Student: Which surface of the target, a bacterial 16S rRNA (uracil(1498)-N(3))-methyltransferase, does this nanobody cover?

The target is: MDNTGKIYKAQVMEINKKEISGTVMNIIEKPDAPKYQINLCMALLKKDKFEWVLEKACELGVSEITPIITKHCVKKIDKISERWHKIVREASEQCGRTTLPKINNIVAFKEAMKKYSPGIICYANGQKSINEIELPKVINLYVGPEGDFTDEEISLASQNKIEPVNLGSNILRAETAAIAAMAILNI

The starting binder is: QVQLVESGGGSVQAGGSLRLSCAASGSTSSIMEMGWFRQAPGKEREGVAALITVVNYPYYADSVKGRFTVSLDNAKNTVYLQMNSLKPEDTALYYCAAHDDISSEFLRGRRGLYWGQGTQVTVSA

Folding the sequences together gives this model.
């Protein structure tokens, strides 16, 4: 029962020196510092798929989640769900996150462009791969609905310092694109 | 439900090269990540290289970056590890691993990994 307790007490006593204590505290804090601070701007999807993206966003260390409404969204709602907060809380506990990601208010794509920049927007026809661009530490990651973004939406994104990128040559389902993009950025 | 079979291990002098193969069978369409781990005698198992299969995105532990290359043959469900400029400290039992989900913790040995049996790599001075 107390084997873990014995080991931890001995180690704490050995590192109570000011210098050693500072080193241990830095190590503990580093596992919670992701490479990027990501605001996932995720187009609304069918219920089960969107909820799965919420779970994976927690697991992949996303800082904020902003649901967006785009031209090709099938589902259009104007308020976040209490169920979404429950999902984020439970997923964060299961993966051991120290802080919960913030779920921002649902916002239309045009309004998102004004609030949440700079960043990248996943687009199958993007000229650059996600691997080929330099990114700031705080980024907004845009992922489209099942029908992808329109050319007009992509043009608006480019005007707002949100660069179109591809995730490779394959066409991906929306939820797969979100998860793959988050994973690449978290590596 | 996924089986992984490694091959290509053996002995080589320092500076040499080896190529490991890992063939996946069973429910392979569900695999989202594949990669390689190693365990030297008396040490903990450590991640070496991995690949996010759906986007063909490789990534590496710092200790092998620039020397090792992971690649995927989708048609054969086979991942390869090309190991160049081998050093005695690369001596270890090399394991293939796969997961049916994507996570930032793959190379840290997340739970739920499928494992191969391991193949020995020995690098002599």
């Amino acid at each position: 029962m107390d084997n873990t307790g014995k080991i931890y007490k001995a180690q704490v006593m050995e590192i109570n020196k000011k210098e050693i204590s500072g080193t241990v505290m830095n190590i503990i804090e580093k596992p919670d510092a992701p490479k990027y601070q990501i605001n996932l701007c995720m187009a609304l999807l069918k219920k089960d798929k969107f909820e799965w993206v919420l779970e994976k966003a927690c697991e992949l260390g996303v800082s904020e989640i902003t649901p967006i409404i785009t031209k090709h969204c099938v589902k259009k709602i104007d308020k976040i769900s209490e169920r979404w907060h429950k999902i984020v809380r439970e997923a964060s506990e299961q993966c051991g996150r120290t802080t919960l990601p913030k779920i921002n208010n649902i916002v239309a794509f045009k309004e998102a462009m004004k609030k949440y920049s700079p960043g990248i927007i996943c687009y199958a026809n993007g000229q650059k791969s996600i691997n080929e661009i330099e990114l700031p530490k705080v980024i907004n990651l845009y992922v489209g609905p099942e029908g992808d973004f329109t050319d007009e939406e992509i043009s608006l994104a480019s005007q707002n310092k949100i660069e179109p990128v591809n995730l490779g040559s394959n066409i991906l389902r929306a939820e797969t694109a979100a998860i793959a993009a988050m994973a690449i950025l978290n590596i | 439900q996924v089986q992984l079979v490694e091959s290509g291990g053996g002995s080589v002098q320092a500076g040499g090269s080896l190529r490991l193969s890992c063939a996946a069978s069973g429910s392979t369409s569900s695999i989202m990540e594949m990669g390689w781990f190693r365990q030297a005698p008396g040490k903990e198992r450590e991640g070496v290289a991995a690949l996010i299969t759906v986007v063909n995105y490789p990534y590496y532990a710092d200790s092998v970056k620039g020397r090792f290359t992971v690649s995927l043959d989708n048609a054969k469900n086979t991942v390869y590890l090309q190991m160049n400029s081998l050093k005695p400290e690369d001596t270890a039992l090399y394991y293939c691993a796969a997961h049916d989900d994507i996570s930032s913790e793959f190379l840290r040995g997340r739970r739920g990994l499928y494992w191969g049996q391991g193949t020995q790599v020995t690098v002599s001075a």

Tutor: It covers a largely hydrophobic, helical patch including L167, I179, A180, I184 and I187, with charged K56 and E59 alongside. Numbering runs sequentially along each chain, without an antibody scheme. Every structure and outcome here is a prediction, with no measurement behind it. Each candidate puts mutations into the template, the best binder so far, and is compared with it.

Student: Binder V54, in CDR2, grazes target N170, L172 and T176. In CDR3, E105 has no steady partner and R110 lies near the target's similarly charged K56. Would V54P, E105R and R110G change binding?

Tutor: Yes, it is predicted to strengthen, and this becomes the template. P54 rests against T176 and forms a backbone hydrogen bond to N170, while binder I52 and V55 gain target A183 and L172, respectively. Neither R105 nor G110 has a steady contact. A stiffer loop and less repulsion may both contribute.

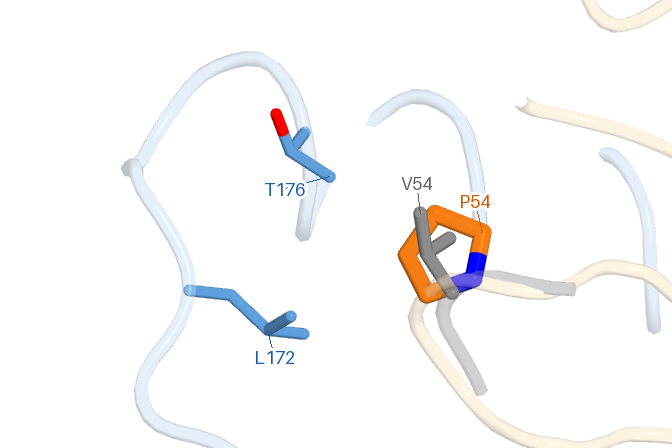
V54P beside target L172 and T176, with the old side chain gray, the new one orange and target residues blue. In every panel, a dashed line is a polar contact in that particular model; the text follows the consensus of the predictions, so the two can differ.

Student: Binder Y57, in CDR2, lies against target N131, I184 and I187. Would Y57M hurt the grip?

Tutor: Yes, predicted binding is much weaker, with no reliable placement of the binder. Flexible methionine probably cannot replace a flat ring spanning three residues.

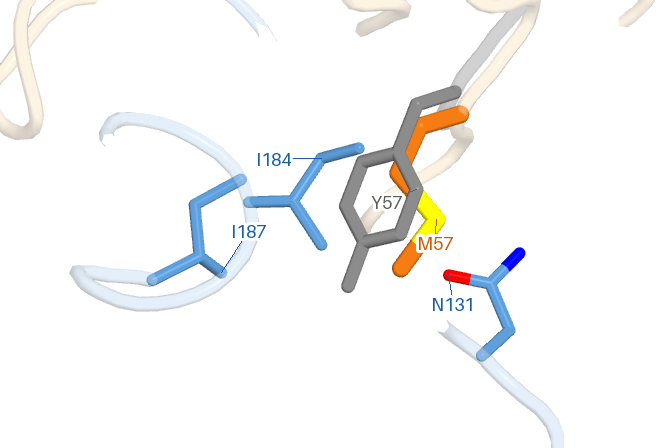
Y57M with target N131, I184 and I187.

Student: Binder I52, in CDR2, meets target A183, Y57 covers its usual trio, and S104, in CDR3, brushes target E59, L60 and N186. Verdict on I52T, Y57W and S104R?

Tutor: Highly detrimental, as modelled, and the binding geometry becomes uncertain. Tryptophan or arginine may be too large, but their effects cannot be separated.

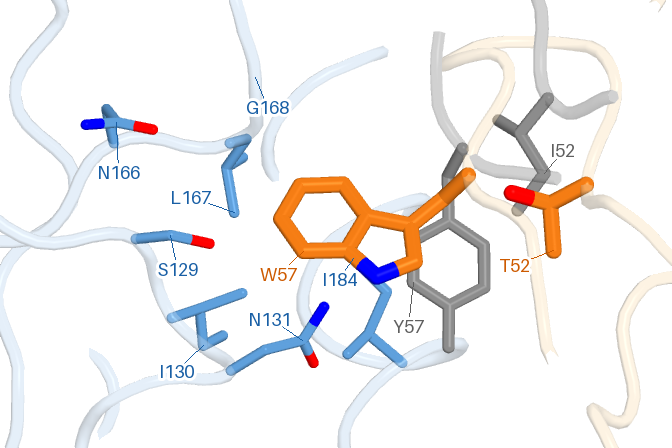
Y57W and I52T near target I130, N131, L167 and I184.

Student: Binder M32, in CDR1, grazes target T176. In CDR3, I102 touches target I179 and makes a backbone hydrogen bond to K56, while S103 skims L60. How do M32L, I102F and S103Y rate for affinity?

Tutor: Negative, most likely. F102 reaches target L60, I179 and A183, Y103 meets E59, I52 gains I184, and L32 holds nothing steadily. But the binder shifts and P54 loses its bond to N170, so the rings may buy contacts at the expense of CDR2's fit.

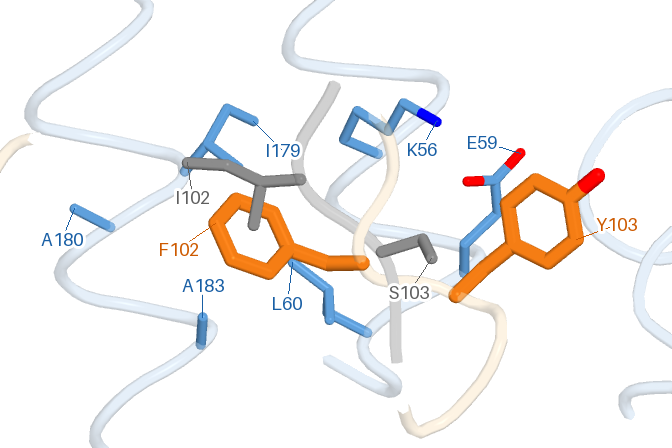
I102F and S103Y among target K56, E59, L60, I179 and A183.

Student: In CDR2, I52 touches target A183, Y57 touches N131, I184 and I187, and Y59 also leans on I187. Would I52Q, Y57R and Y59V alter binding?

Tutor: Yes, it is expected to be far weaker, with no trustworthy arrangement. Removing two rings and putting polar groups against hydrophobic surface is a plausible cause.

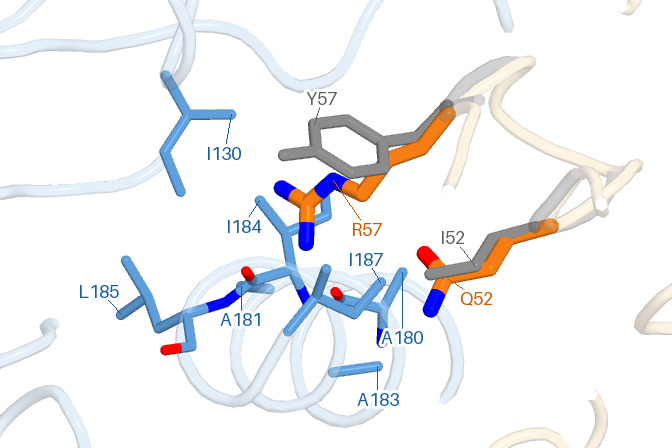
Y57R and I52Q overlaid on the template's pose, near target A180, A183, I184 and I187.

Student: Binder D101, in CDR3, forms a salt bridge with target K56, though near acidic E59. I102 holds target K56 and I179, and M32 grazes T176. Would M32L, D101Q and I102Y hurt?

Tutor: Yes, severely in the prediction, which cannot settle on a complex. Neutral glutamine cannot keep the salt bridge, and tyrosine may crowd the site.

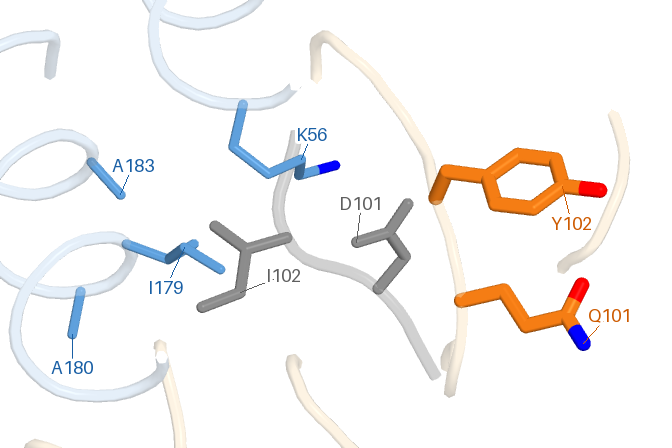
I102Y and D101Q overlaid on the template's pose, near target K56, I179, A180 and A183.

Student: Binder S103 only skims target L60. Verdict on S103T?

Tutor: Neutral, by prediction, so the template stays. T103 lightly touches target K56 and L60, and its extra methyl apparently adds little.

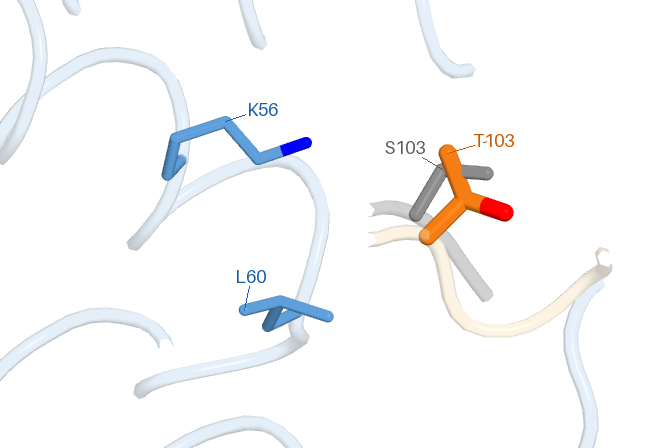
S103T with target K56 and L60.

Student: Binder P54 sits against target T176, with its backbone bonded to N170. Is P54K positive, negative or null?

Tutor: Strongly negative, most likely, with no dependable docking. Valine and proline both fit here, suggesting that a long, charged chain is unsuited to this spot beside target L172.

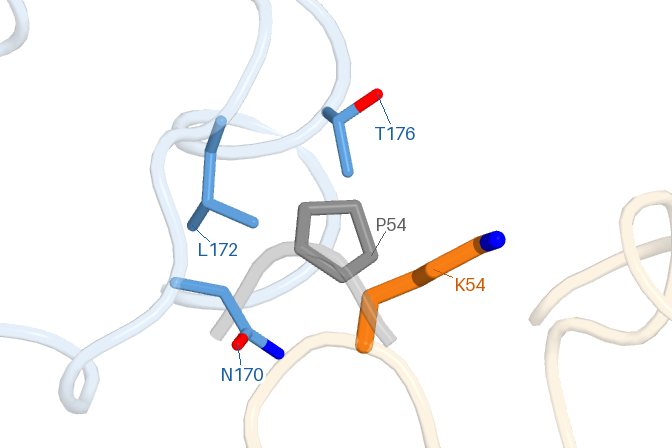
P54K with target N170, L172 and T176.

Student: Binder Y59 leans on target I187, I102 holds K56 and I179, and S103 skims L60. Would Y59F, I102P and S103R bind any differently?

Tutor: Yes, far more weakly in the model, and the binder's position is unresolved. Proline might distort CDR3, or arginine repel target K56, but neither is isolated.

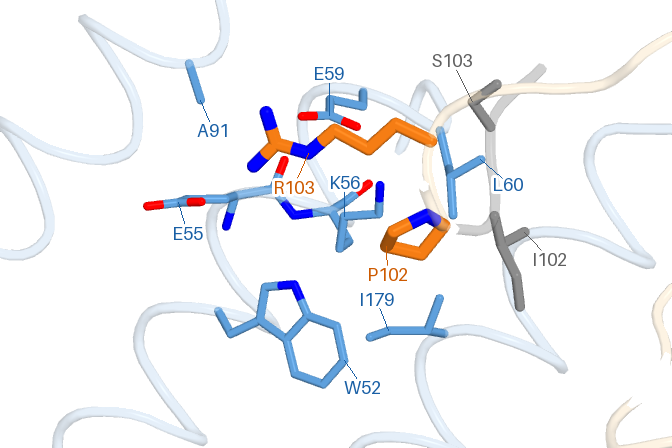
I102P and S103R overlaid on the template's pose, near target K56, E59, L60 and I179.

Student: Binder Y57 spans target N131, I184 and I187, S104 brushes E59, L60 and N186, and R105 has no steady partner. Would Y57P, S104N and R105G loosen the grip?

Tutor: Yes, a large loss is predicted, and no convincing complex emerges. Proline removes the aromatic face and constrains the backbone, which could be enough.

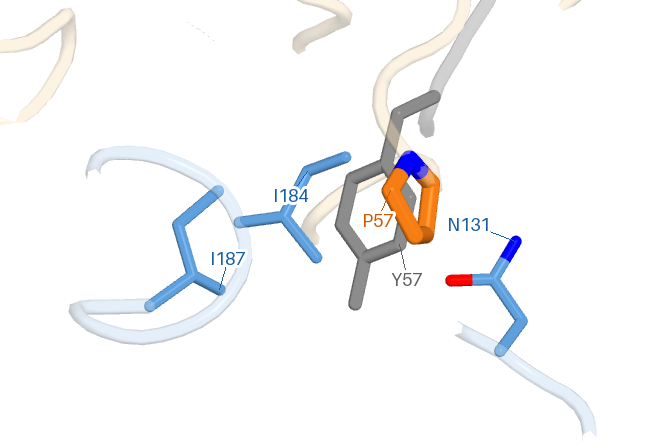
Y57P overlaid on the template's pose, with target N131, I184 and I187.

Student: Binder P54 engages target N170 and T176, while Y57 covers N131, I184 and, with Y59, I187. Verdict on P54I, Y57V and Y59F?

Tutor: Very detrimental, as computed, leaving the placement in doubt. All three replacements are hydrophobic, so shape presumably matters too. Valine may be too short to span what Y57 covers.

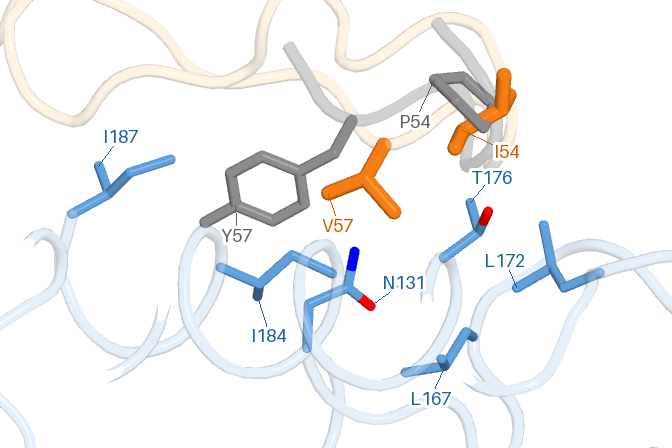
Y57V and P54I near target N131, L172, T176, I184 and I187.

Student: Binder I52 meets target A183, Y57 has the same three partners, and S103 skims L60. How would you rate I52L, Y57F and S103T?

Tutor: Null, most likely, and the template is retained. F57 keeps target N131, I184 and I187, L52 now meets I187, and T103 grazes L60. This suggests that the ring at 57 matters more than its hydroxyl.

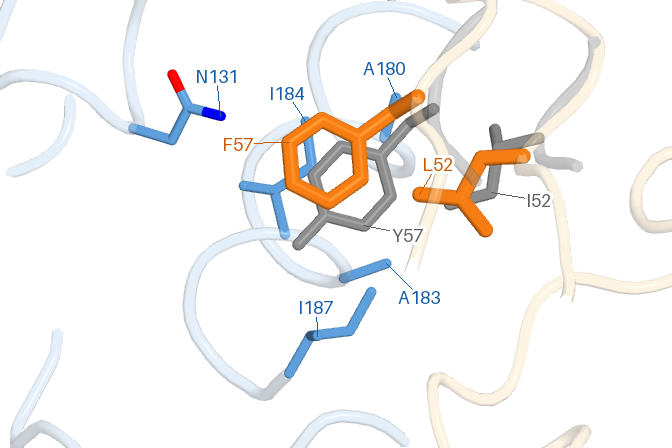
Y57F and I52L among target N131, A183, I184 and I187.

Student: With Y57 on that trio, S104 brushing target E59, L60 and N186, and R105 unengaged, would Y57L, S104T and R105F change binding?

Tutor: Yes, it is predicted to fall sharply, with no credible binding mode. Leucine, like methionine, lacks the flat ring, though the other mutations may share the blame.

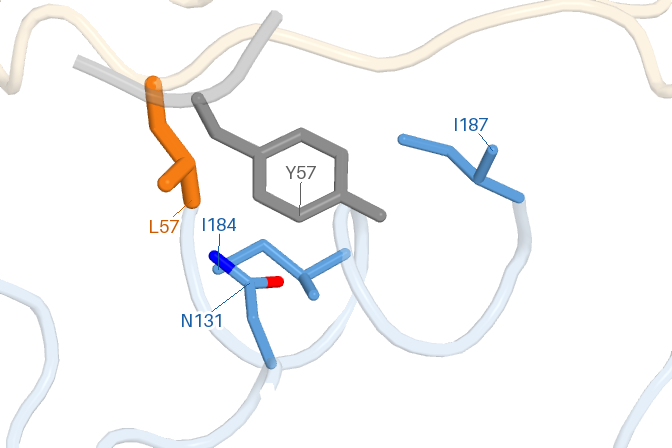
Y57L with target N131, I184 and I187.

Student: Binder V55, in CDR2, nestles among target L167, L172 and A180. P54 engages N170 and T176, and R105 nothing steadily. Would P54G, V55Y and R105L hurt?

Tutor: Yes, modelled binding weakens greatly, and the orientation is uncertain. Tyrosine may overfill valine's niche while glycine slackens the loop.

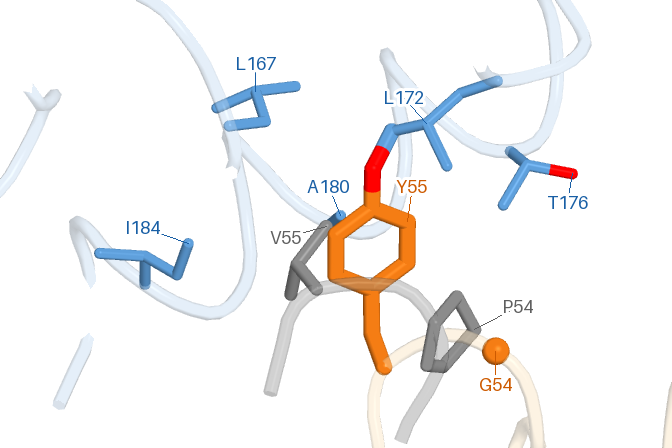
V55Y and P54G near target L167, L172, T176 and A180.

Student: Binder E33, in CDR1, and D100, in CDR3, lack steady partners, while S104 brushes target E59, L60 and N186. Verdict on E33T, D100E and S104P?

Tutor: Beneficial, by prediction, and all three enter the template. P104 fits against target L60, A183, N186 and I187, while T33 and E100 stay unengaged. I52 loses A183 and I102 its bond to K56, but D101 is no longer close to E59. Proline's nonpolar ring is a plausible contributor, although it is not tested alone.

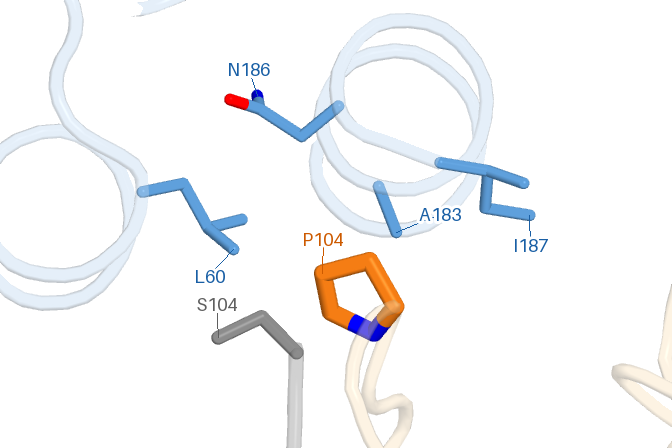
S104P with target L60, A183, N186 and I187, the old binder laid onto the new pose.

Student: In this template, I102 rests on target I179 and A180. CDR3's R105 forms a salt bridge with target D32, which binder R108 grazes. How do I102K, R105N and R108N rate?

Tutor: Strongly negative, most likely, with no well-defined complex. Lysine brings charge onto hydrophobic surface and asparagine cannot keep the salt bridge, so either could be responsible.

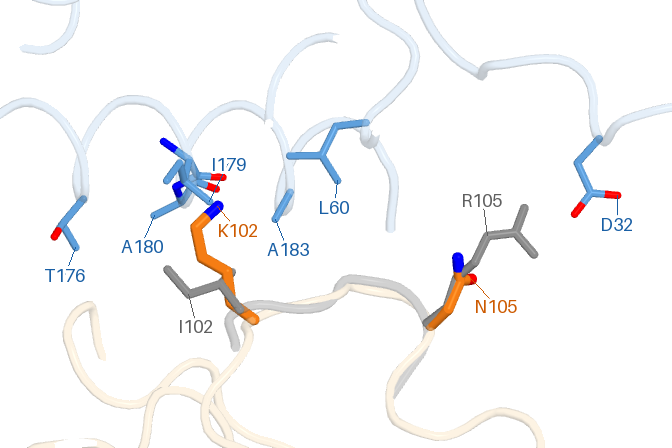
I102K and R105N overlaid on the template's pose, near target D32, I179 and A180.

Student: Binder S103 now has no steady contact. Would S103T make any difference here?

Tutor: Yes, stronger binding is predicted, and the mutation is kept. T103 has no steady partner either, so contacts do not explain the gain. Its earlier neutrality suggests that the effect depends on the surrounding sequence.

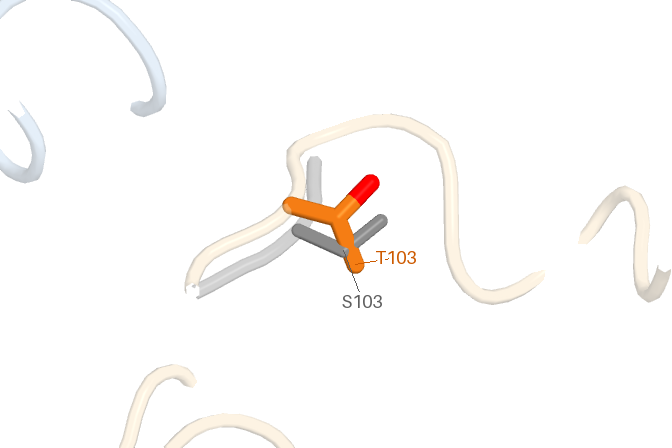
S103T, with no target residue close enough to draw.

Student: Which design comes out best overall?

Tutor: That last candidate, carrying E33T, V54P, D100E, S103T, S104P, E105R and R110G. It is predicted to bind far better than the start, with a confidently modelled interface.

Its sequence is: QVQLVESGGGSVQAGGSLRLSCAASGSTSSIMTMGWFRQAPGKEREGVAALITPVNYPYYADSVKGRFTVSLDNAKNTVYLQMNSLKPEDTALYYCAAHEDITPRFLRGGRGLYWGQGTQVTVSA

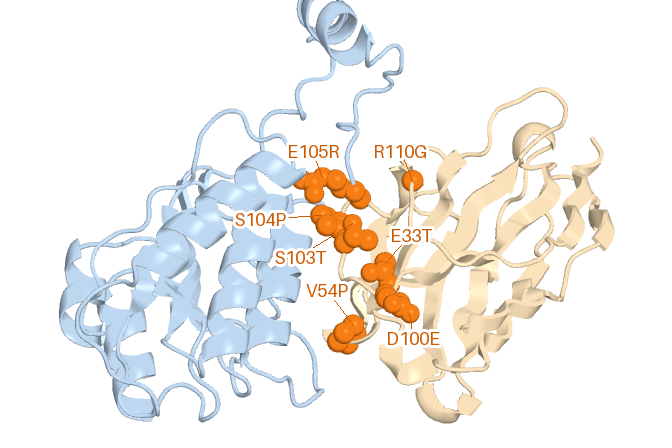
The final complex, with the target pale blue, the binder pale orange and side chains differing from the start as orange spheres.

Student: So what does this target want from a binder?

Tutor: The predictions favor compact, nonpolar side chains and a well-placed aromatic ring. In CDR2, that means proline at 54 by target N170 and T176, valine at 55 among L167, L172 and A180, and tyrosine or phenylalanine at 57 across N131, I184 and I187. Binder Y59 also covers I187.

In CDR3, they favor acidic D101 facing target K56, I102 on I179 and A180, and P104 against L60, A183, N186 and I187. Binder R105 hydrogen-bonds to the backbone of target E59 in the final model, and threonine is preferred at 103 in this setting.

They disfavor methionine at 57 and lysine at 54 most clearly. With less certainty, since those mutations come in groups, they argue against other nonaromatic residues or tryptophan at 57, bulky rings at 55 or 102, charge or proline at 102, and losing the acid at 101.